The target is the flagellar protein FliT from Dechloromonas, possibly just one domain of it. The site is a mostly helical surface where hydrophobic and charged side chains lie together.

Target sequence: MAEKSLLAFFEKLQEISQTMLATREDGNWDQLELLIAARSEMIRNHQDGNYPAPSPVDRQKIRVICENIQRSDKGILEDATEWRDQIRQFILK

The binder is a 126-residue nanobody, numbered sequentially rather than by an antibody scheme.

Starting sequence: QVQLQESGGGLVQAGGSLTLSCAVSGLTSSVYNVGWFRQAPGKEREFVAAINDLLDVTYYTDSVKGRFTISRDNAKNTVFLQMNSLKPEDTAVYYCAAKVWTSLSAYIDPSEVDYWGQGTQVTVSS

Predicted complex (target, then binder):
Amino acid sequence: MAEKSLLAFFEKLQEISQTMLATREDGNWDQLELLIAARSEMIRNHQDGNYPAPSPVDRQKIRVICENIQRSDKGILEDATEWRDQIRQFILK
Amino acid sequence: QVQLQESGGGLVQAGGSLTLSCAVSGLTSSVYNVGWFRQAPGKEREFVAAINDLLDVTYYTDSVKGRFTISRDNAKNTVFLQMNSLKPEDTAVYYCAAKVWTSLSAYIDPSEVDYWGQGTQVTVSS
Repeated sequence: MAEKSLLAFFEKLQEISQTMLATREDGNWDQLELLIAARSEMIRNHQDGNYPAPSPVDRQKIRVICENIQRSDKGILEDATEWRDQIRQFILK
Repeated sequence: QVQLQESGGGLVQAGGSLTLSCAVSGLTSSVYNVGWFRQAPGKEREFVAAINDLLDVTYYTDSVKGRFTISRDNAKNTVFLQMNSLKPEDTAVYYCAAKVWTSLSAYIDPSEVDYWGQGTQVTVSS
């Protein structure tokens, strides 16, 4: 059975965010809307999960991922407030 | 251009296990659901299981839930169907299929499949 880690979860979020950018460039608006919805559902489903505390290295990687996602979302979404609020629970300092 | 190549079929006794593989190449940059259908002699081709090639969301037909597991490799080049607790009614030609992702579900409607594989025979003996 695959072991879940917080870093792996955020790496998947980054992959989705990168795909959203490519999908937007291709003009595939139907898939972009699906990606936005799927990411939101994925975050909601994992917010209550019990993850092992990430190592300091993993925590820094997660911080960079979140910064990259926030930057790309500003170029795609006019109102990303709900998404930002949903993922703040995963950002550990 | 697009190729879906199945492998791993064969003869197995009831209660046994097999793993099917579907090697995928040539898909466009769109997101796809990739999965498996099966067709027993004299029956219509039926959906078995599928996985989204980005999100890893899965969907299974009821008759295989808990027995079959669909997965894919990290490079997204191969989709696997692990079949456990096989029954004679699982005997069929199994086809890999790909469909451009158009809903949150990983389900694939057979009338909407974009690409089909050639099929691999699975035979489960009593």

At the outset, the binder's CDR1 hydrogen-bonds to target Asp26 and Gln31, CDR2 reaches Lys12, Glu15, Ile16, Thr19 and Ala38, and CDR3 meets Gln31, Leu34, Leu35 and Ala38. Each round swaps binder residues in the template, the best design so far. All structures and binding outcomes here are computed, not measured.

## Round 1: positions 30, 54 and 104

With serine 30 to tyrosine, leucine 54 to isoleucine and leucine 104 to isoleucine, the interface is predicted to bind worse. In the template, Ser30 grazes target Asn28 and Gln31, Leu54 packs against Glu15, Ile16 and Thr19, and Leu104 against Leu34 and Ala38. Isoleucine branches nearer the backbone and may fit less well, but the variant has no reliable pose and no single swap can be blamed.

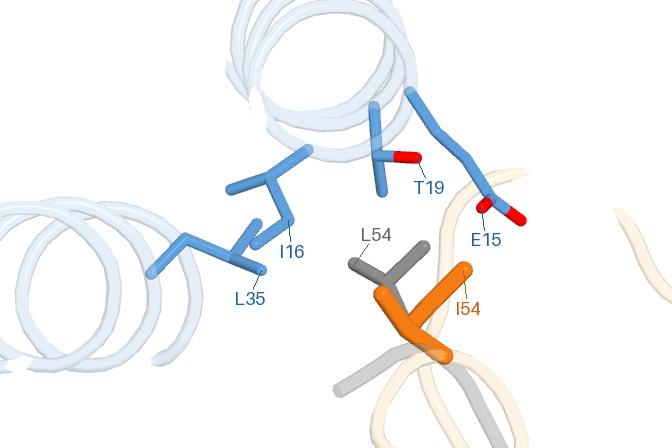
Leucine 54 to isoleucine beside target Glu15, Ile16, Thr19 and Leu35, with the old side chain gray, the new one orange and target residues blue. Each close-up shows one of several predicted models, with close polar atoms joined by dashes; the text goes by what most predictions agree on, which may be fewer bonds.

## Round 2: positions 55 and 101

With leucine 55 to phenylalanine and tryptophan 101 to arginine, predicted affinity falls. The template's Leu55 rests on target Ile16 and Ala38, and Trp101 covers Leu34, Leu35 and Ala38. Added bulk or charge could disturb this packing, though the new contacts are uncertain.

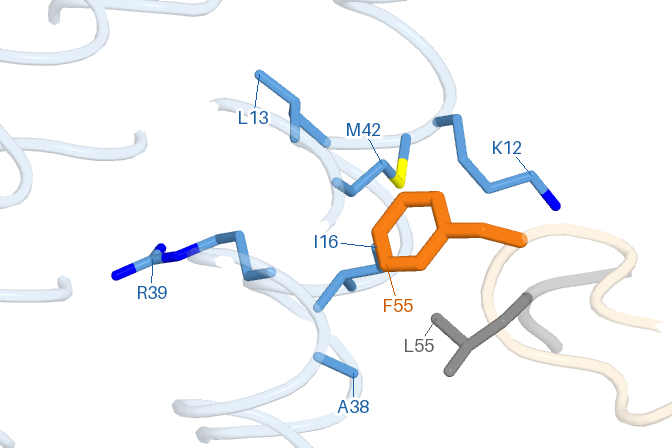
Leucine 55 to phenylalanine, overlaid on the template's pose, near target Ile16, Ala38 and Met42.

## Round 3: position 101

Tryptophan 101 to arginine is evaluated alone, and the predicted effect is unfavorable. No dependable pose emerges, but a charged group is plausibly a poor partner for the target's two leucines. The starting design remains the template.

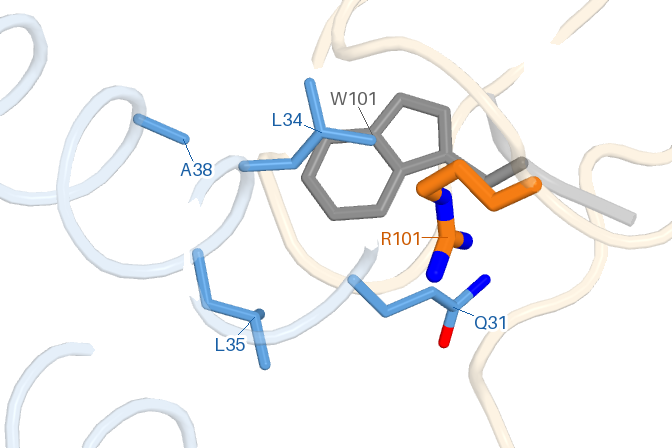
Tryptophan 101 to arginine, overlaid on the template's pose, with target Gln31, Leu34, Leu35 and Ala38.

## Round 4: positions 101, 104 and 106

For the variant with tryptophan 101 to methionine, leucine 104 to threonine and alanine 106 to glycine, modelled binding is better. Met101 keeps the backbone hydrogen bond to target Gln31 and the packing on Leu34 and Leu35, but gives up Ala38. Thr104 retains Ala38 and releases Leu34, while position 106 has no steady contact either way. Smaller side chains may let CDR3 settle more easily, though the credit is unassigned. All three swaps enter the template.

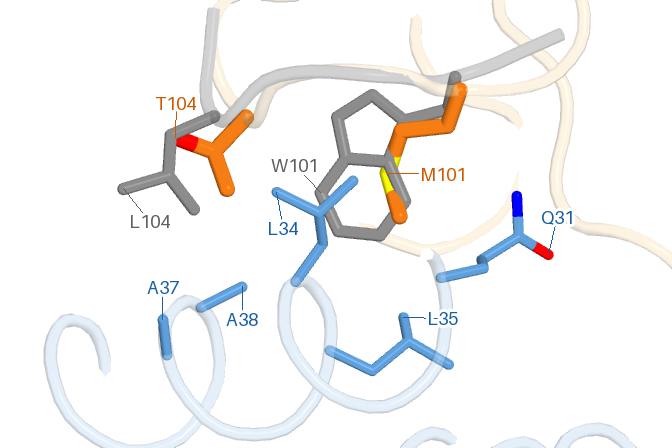
Tryptophan 101 to methionine and leucine 104 to threonine against target Leu34, Leu35 and Ala38.

## Round 5: positions 30 and 101

With serine 30 to glutamine and methionine 101 to valine, computed affinity drops sharply. Short, branched valine may not reach the target leucines as Met101 does, or glutamine may crowd Asn28 and Gln31. Without a trustworthy pose, the question stays open.

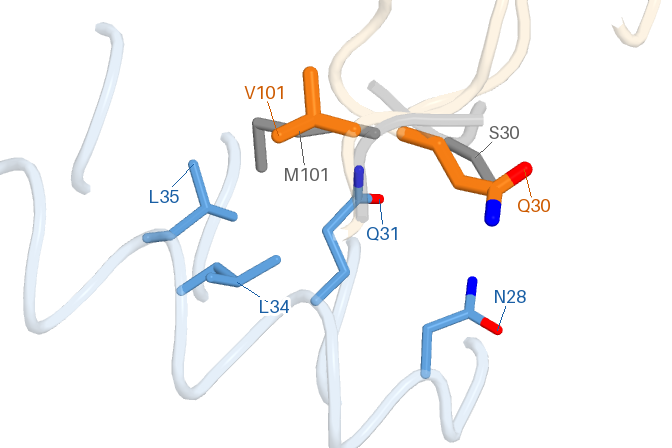
Methionine 101 to valine and serine 30 to glutamine near target Asn28, Gln31, Leu34 and Leu35.

## Round 6: position 104

Threonine 104 to leucine is tested, and the prediction is strongly unfavorable, with no settled pose. This reversal isolates Thr104, which sits on target Ala38, as important to the template. The starting design accommodates leucine here, so the preference may depend on the rest of the loop.

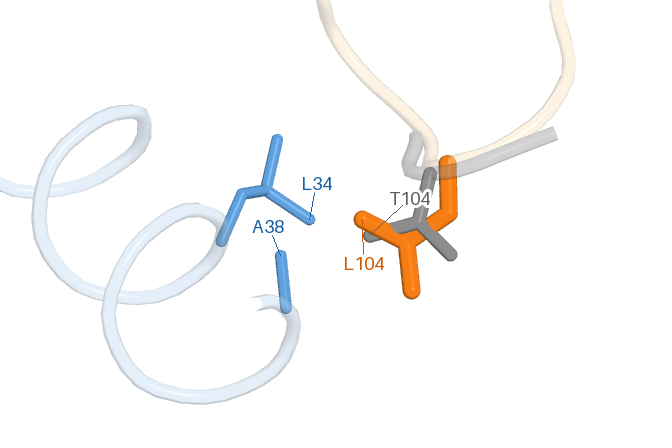
Threonine 104 to leucine beside target Leu34 and Ala38.

## Round 7: positions 102 and 103

For threonine 102 to tyrosine with serine 103 to valine, the interface is expected to bind far worse. Both original residues only brush target Leu34, and the variant cannot be placed with confidence. Their small polar side chains may matter more for the shape of CDR3 than for contact.

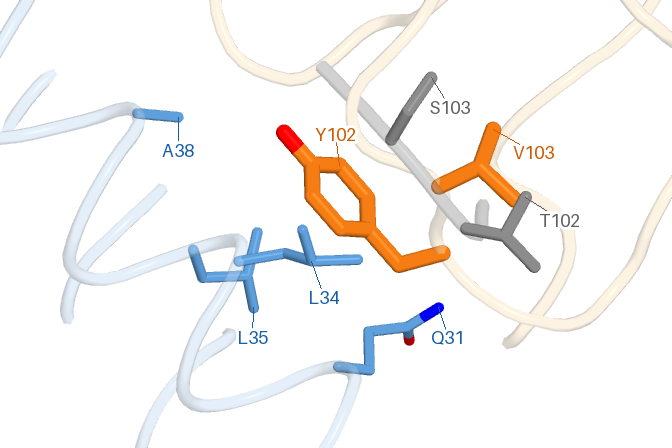
Threonine 102 to tyrosine and serine 103 to valine, overlaid on the template's pose, near target Leu34 and Leu35.

## Round 8: position 106

With glycine 106 to alanine, predicted affinity rises. Neither residue steadily touches the target, so contacts do not explain this; alanine may restrain a loop that glycine leaves flexible. Ala106 returns to the template, and the gain in round 4 now points to the swaps at 101 and 104.

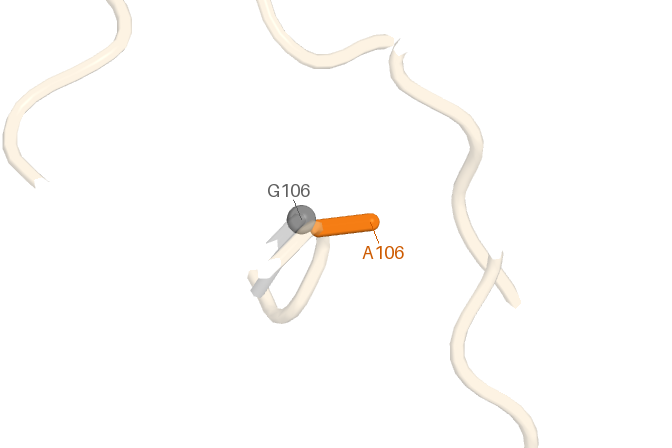
Glycine 106 to alanine, with no target residue near enough to draw.

## Round 9: positions 29 and 100

Serine 29 to arginine and valine 100 to glutamate are evaluated together, and the computed verdict is favorable. Ser29 offers a hydrogen bond to target Asp26, whereas Arg29 forms salt bridges with Glu25 and Asp26 and packs against Ala22 and Asp26. Position 100 goes from skimming Gln31 to skimming Asn28 as well. A long, positive side chain on an acidic patch is the likelier explanation, but it is not isolated. Both swaps are carried forward.

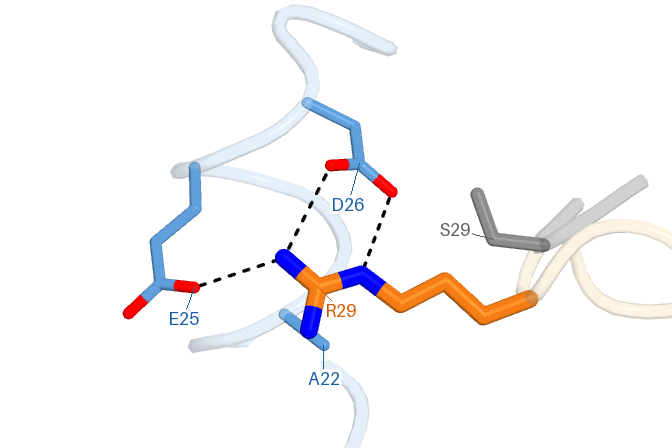
Serine 29 to arginine facing target Ala22, Glu25 and Asp26.

## Round 10: positions 29 and 104

For arginine 29 to glycine with threonine 104 to phenylalanine, predicted binding is far worse. Gly29 loses both salt bridges and hardly reaches target Asp26. Phe104 packs against Leu34, Ala37 and Ala38, where this template's threonine makes only glancing contact, while the binder's Met101 stops packing on Gln31. The added hydrophobic contact apparently does not offset the losses.

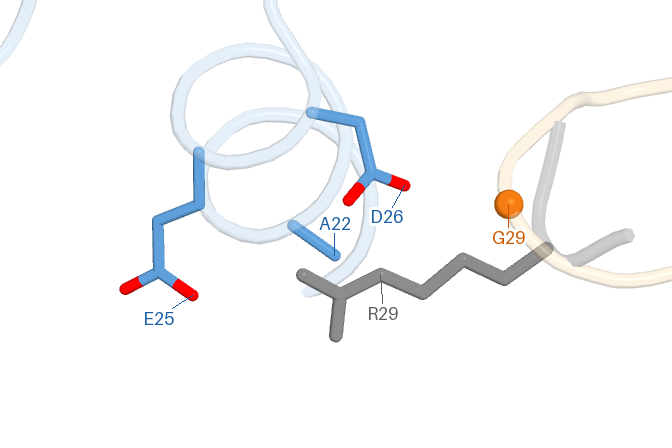
Arginine 29 to glycine beside target Ala22, Glu25 and Asp26.

## Round 11: position 31

With valine 31 to asparagine, modelled affinity falls steeply. Asn31 still hydrogen-bonds to target Gln31 but loses valine's packing on Gln31 and Leu35. The binder's Arg29 gives up its packing and its Glu25 salt bridge, gaining a hydrogen bond to Thr23. Framework Lys76 pairs with target Glu15 but also nears the like-charged Lys12. Valine's nonpolar contact may hold the wider interface in register.

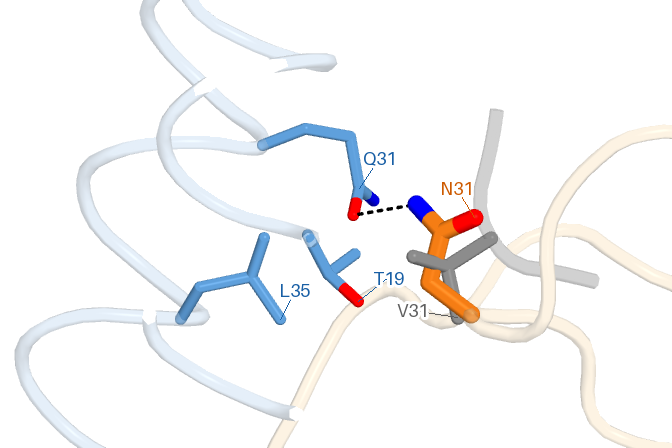
Valine 31 to asparagine among target Thr19, Gln31 and Leu35.

## Round 12: positions 29 and 101

Arginine 29 to serine and methionine 101 to tryptophan are assessed, and the predicted effect is strongly unfavorable. Both restore starting residues, and the pose becomes unreliable. Serine cannot form salt bridges with the target's acidic pair, and rigid tryptophan may suit the revised CDR3 less well; either could contribute.

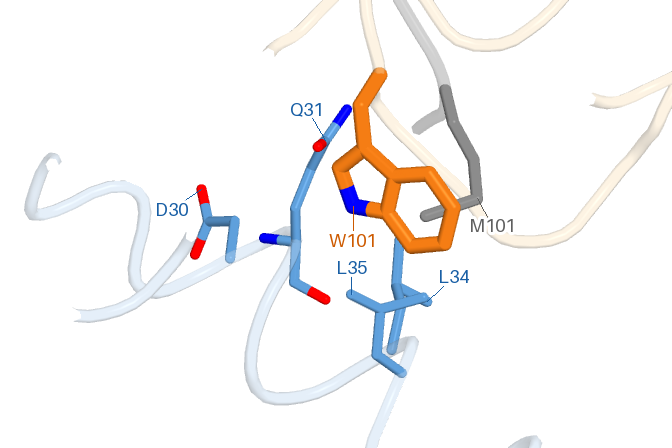
Methionine 101 to tryptophan, overlaid on the template's pose, near target Gln31, Leu34 and Leu35.

## Round 13: position 54

For leucine 54 to tryptophan, the interface is computed to bind much worse. Leu54 makes a backbone hydrogen bond to target Lys12 and nestles against Glu15, Ile16 and Thr19. The variant yields no credible pose, perhaps because the large ring does not fit there.

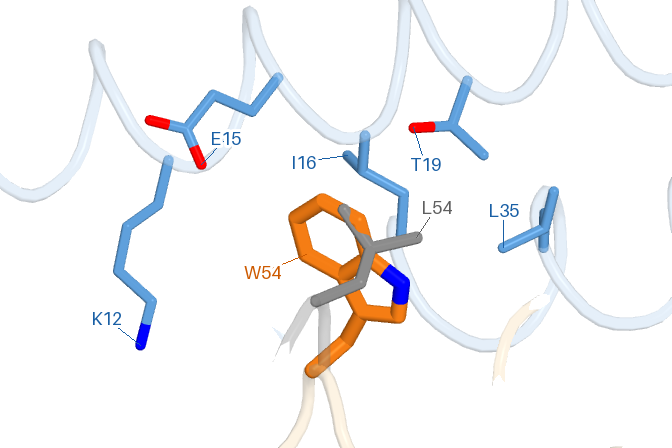
Leucine 54 to tryptophan beside target Lys12, Glu15, Ile16 and Thr19.

## Round 14: positions 54 and 103

With leucine 54 to aspartate and serine 103 to methionine, expected affinity falls a long way. Aspartate would put a negative charge by target Glu15 and remove hydrophobic contact with Ile16, while methionine adds bulk near Leu34. The pose is too uncertain to separate these effects.

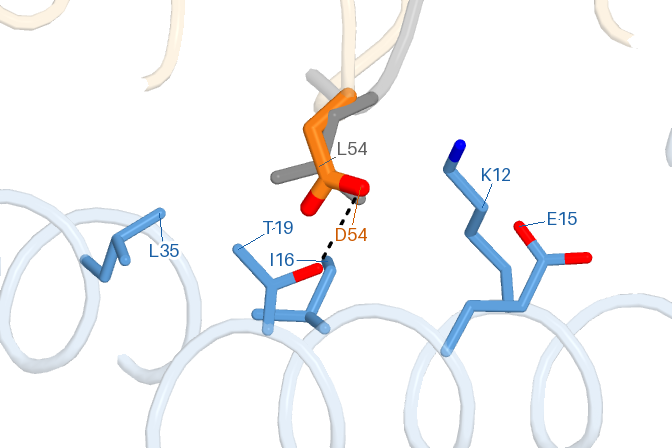
Leucine 54 to aspartate beside target Lys12, Glu15, Ile16 and Thr19.

## Round 15: positions 29 and 104

Arginine 29 to proline and threonine 104 to isoleucine are tested, and the prediction is strongly unfavorable, without a convincing pose. Proline removes the charge facing target Glu25 and Asp26 and constrains the backbone. Isoleucine keeps threonine's branching but is larger and lacks its hydroxyl, so both swaps are suspect.

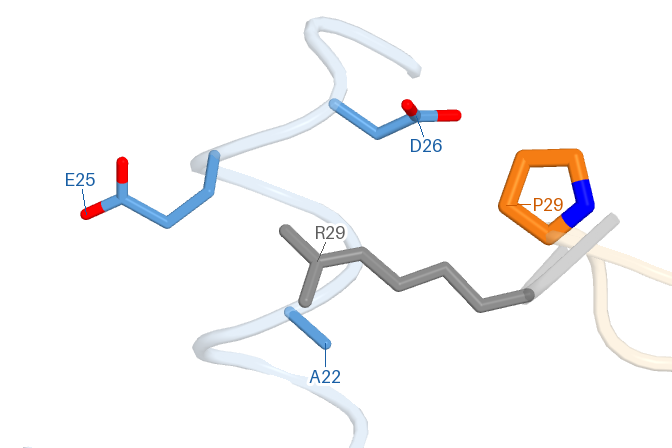
Arginine 29 to proline near target Ala22, Glu25 and Asp26.

## Round 16: positions 29 and 31

For arginine 29 to glycine with valine 31 to tyrosine, modelled binding is far worse. Glycine again removes the salt-bridging side chain, and tyrosine may be too large for valine's place against target Gln31 and Leu35. The variant's own contacts are unresolved.

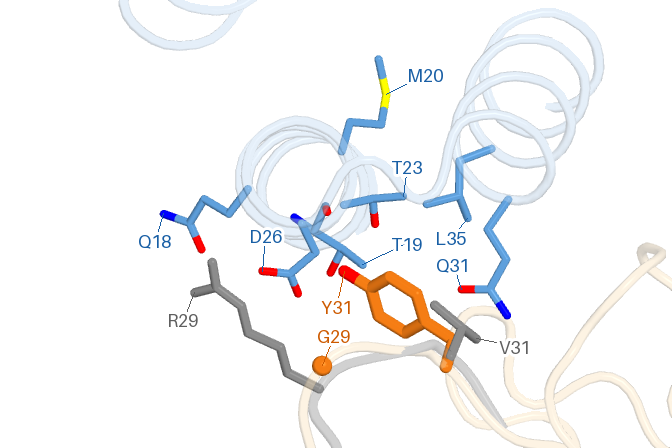
Valine 31 to tyrosine and arginine 29 to glycine, overlaid on the template's pose, near target Thr19, Asp26, Gln31 and Leu35.

## The resulting design

The round 9 template is the best overall, differing from the start by Arg29, Glu100, Met101 and Thr104. It is predicted to bind far better than the start, with moderate confidence in the modelled interface.

Final sequence: QVQLQESGGGLVQAGGSLTLSCAVSGLTRSVYNVGWFRQAPGKEREFVAAINDLLDVTYYTDSVKGRFTISRDNAKNTVFLQMNSLKPEDTAVYYCAAKEMTSTSAYIDPSEVDYWGQGTQVTVSS

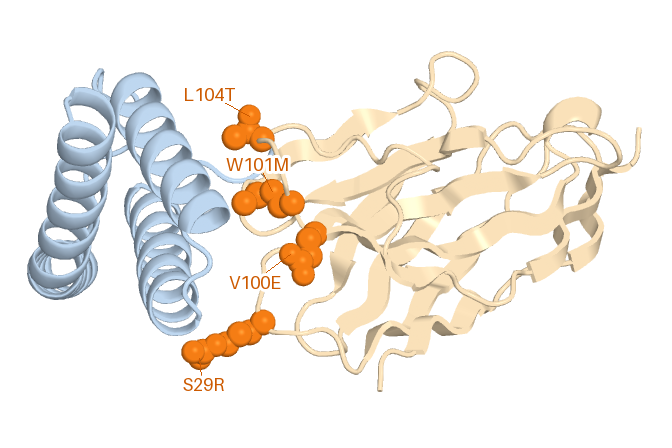
The final complex, with the target pale blue, the binder pale orange and side chains that differ from the start as orange spheres.

## What this target wants

The predictions favor a long, positive side chain at binder position 29 facing target Glu25 and Asp26, although arginine is only ever changed alongside another swap. They favor moderately sized hydrophobic residues in the middle of the site: Val31 and Met101 on target Gln31 and Leu35, with Met101 also on Leu34, and Leu54 on Glu15, Ile16 and Thr19. The binder's Leu55 rests on target Ala38, while its Asp53 and Leu54 make backbone hydrogen bonds to Lys12 and its Asp56 adds a salt bridge there.

In the rest of CDR3, the predictions favor small polar residues at 102 to 104 and alanine over glycine at 106. The clearest things to avoid, each tested alone, are arginine at 101, asparagine at 31, tryptophan at 54 and, alongside Met101, leucine at 104.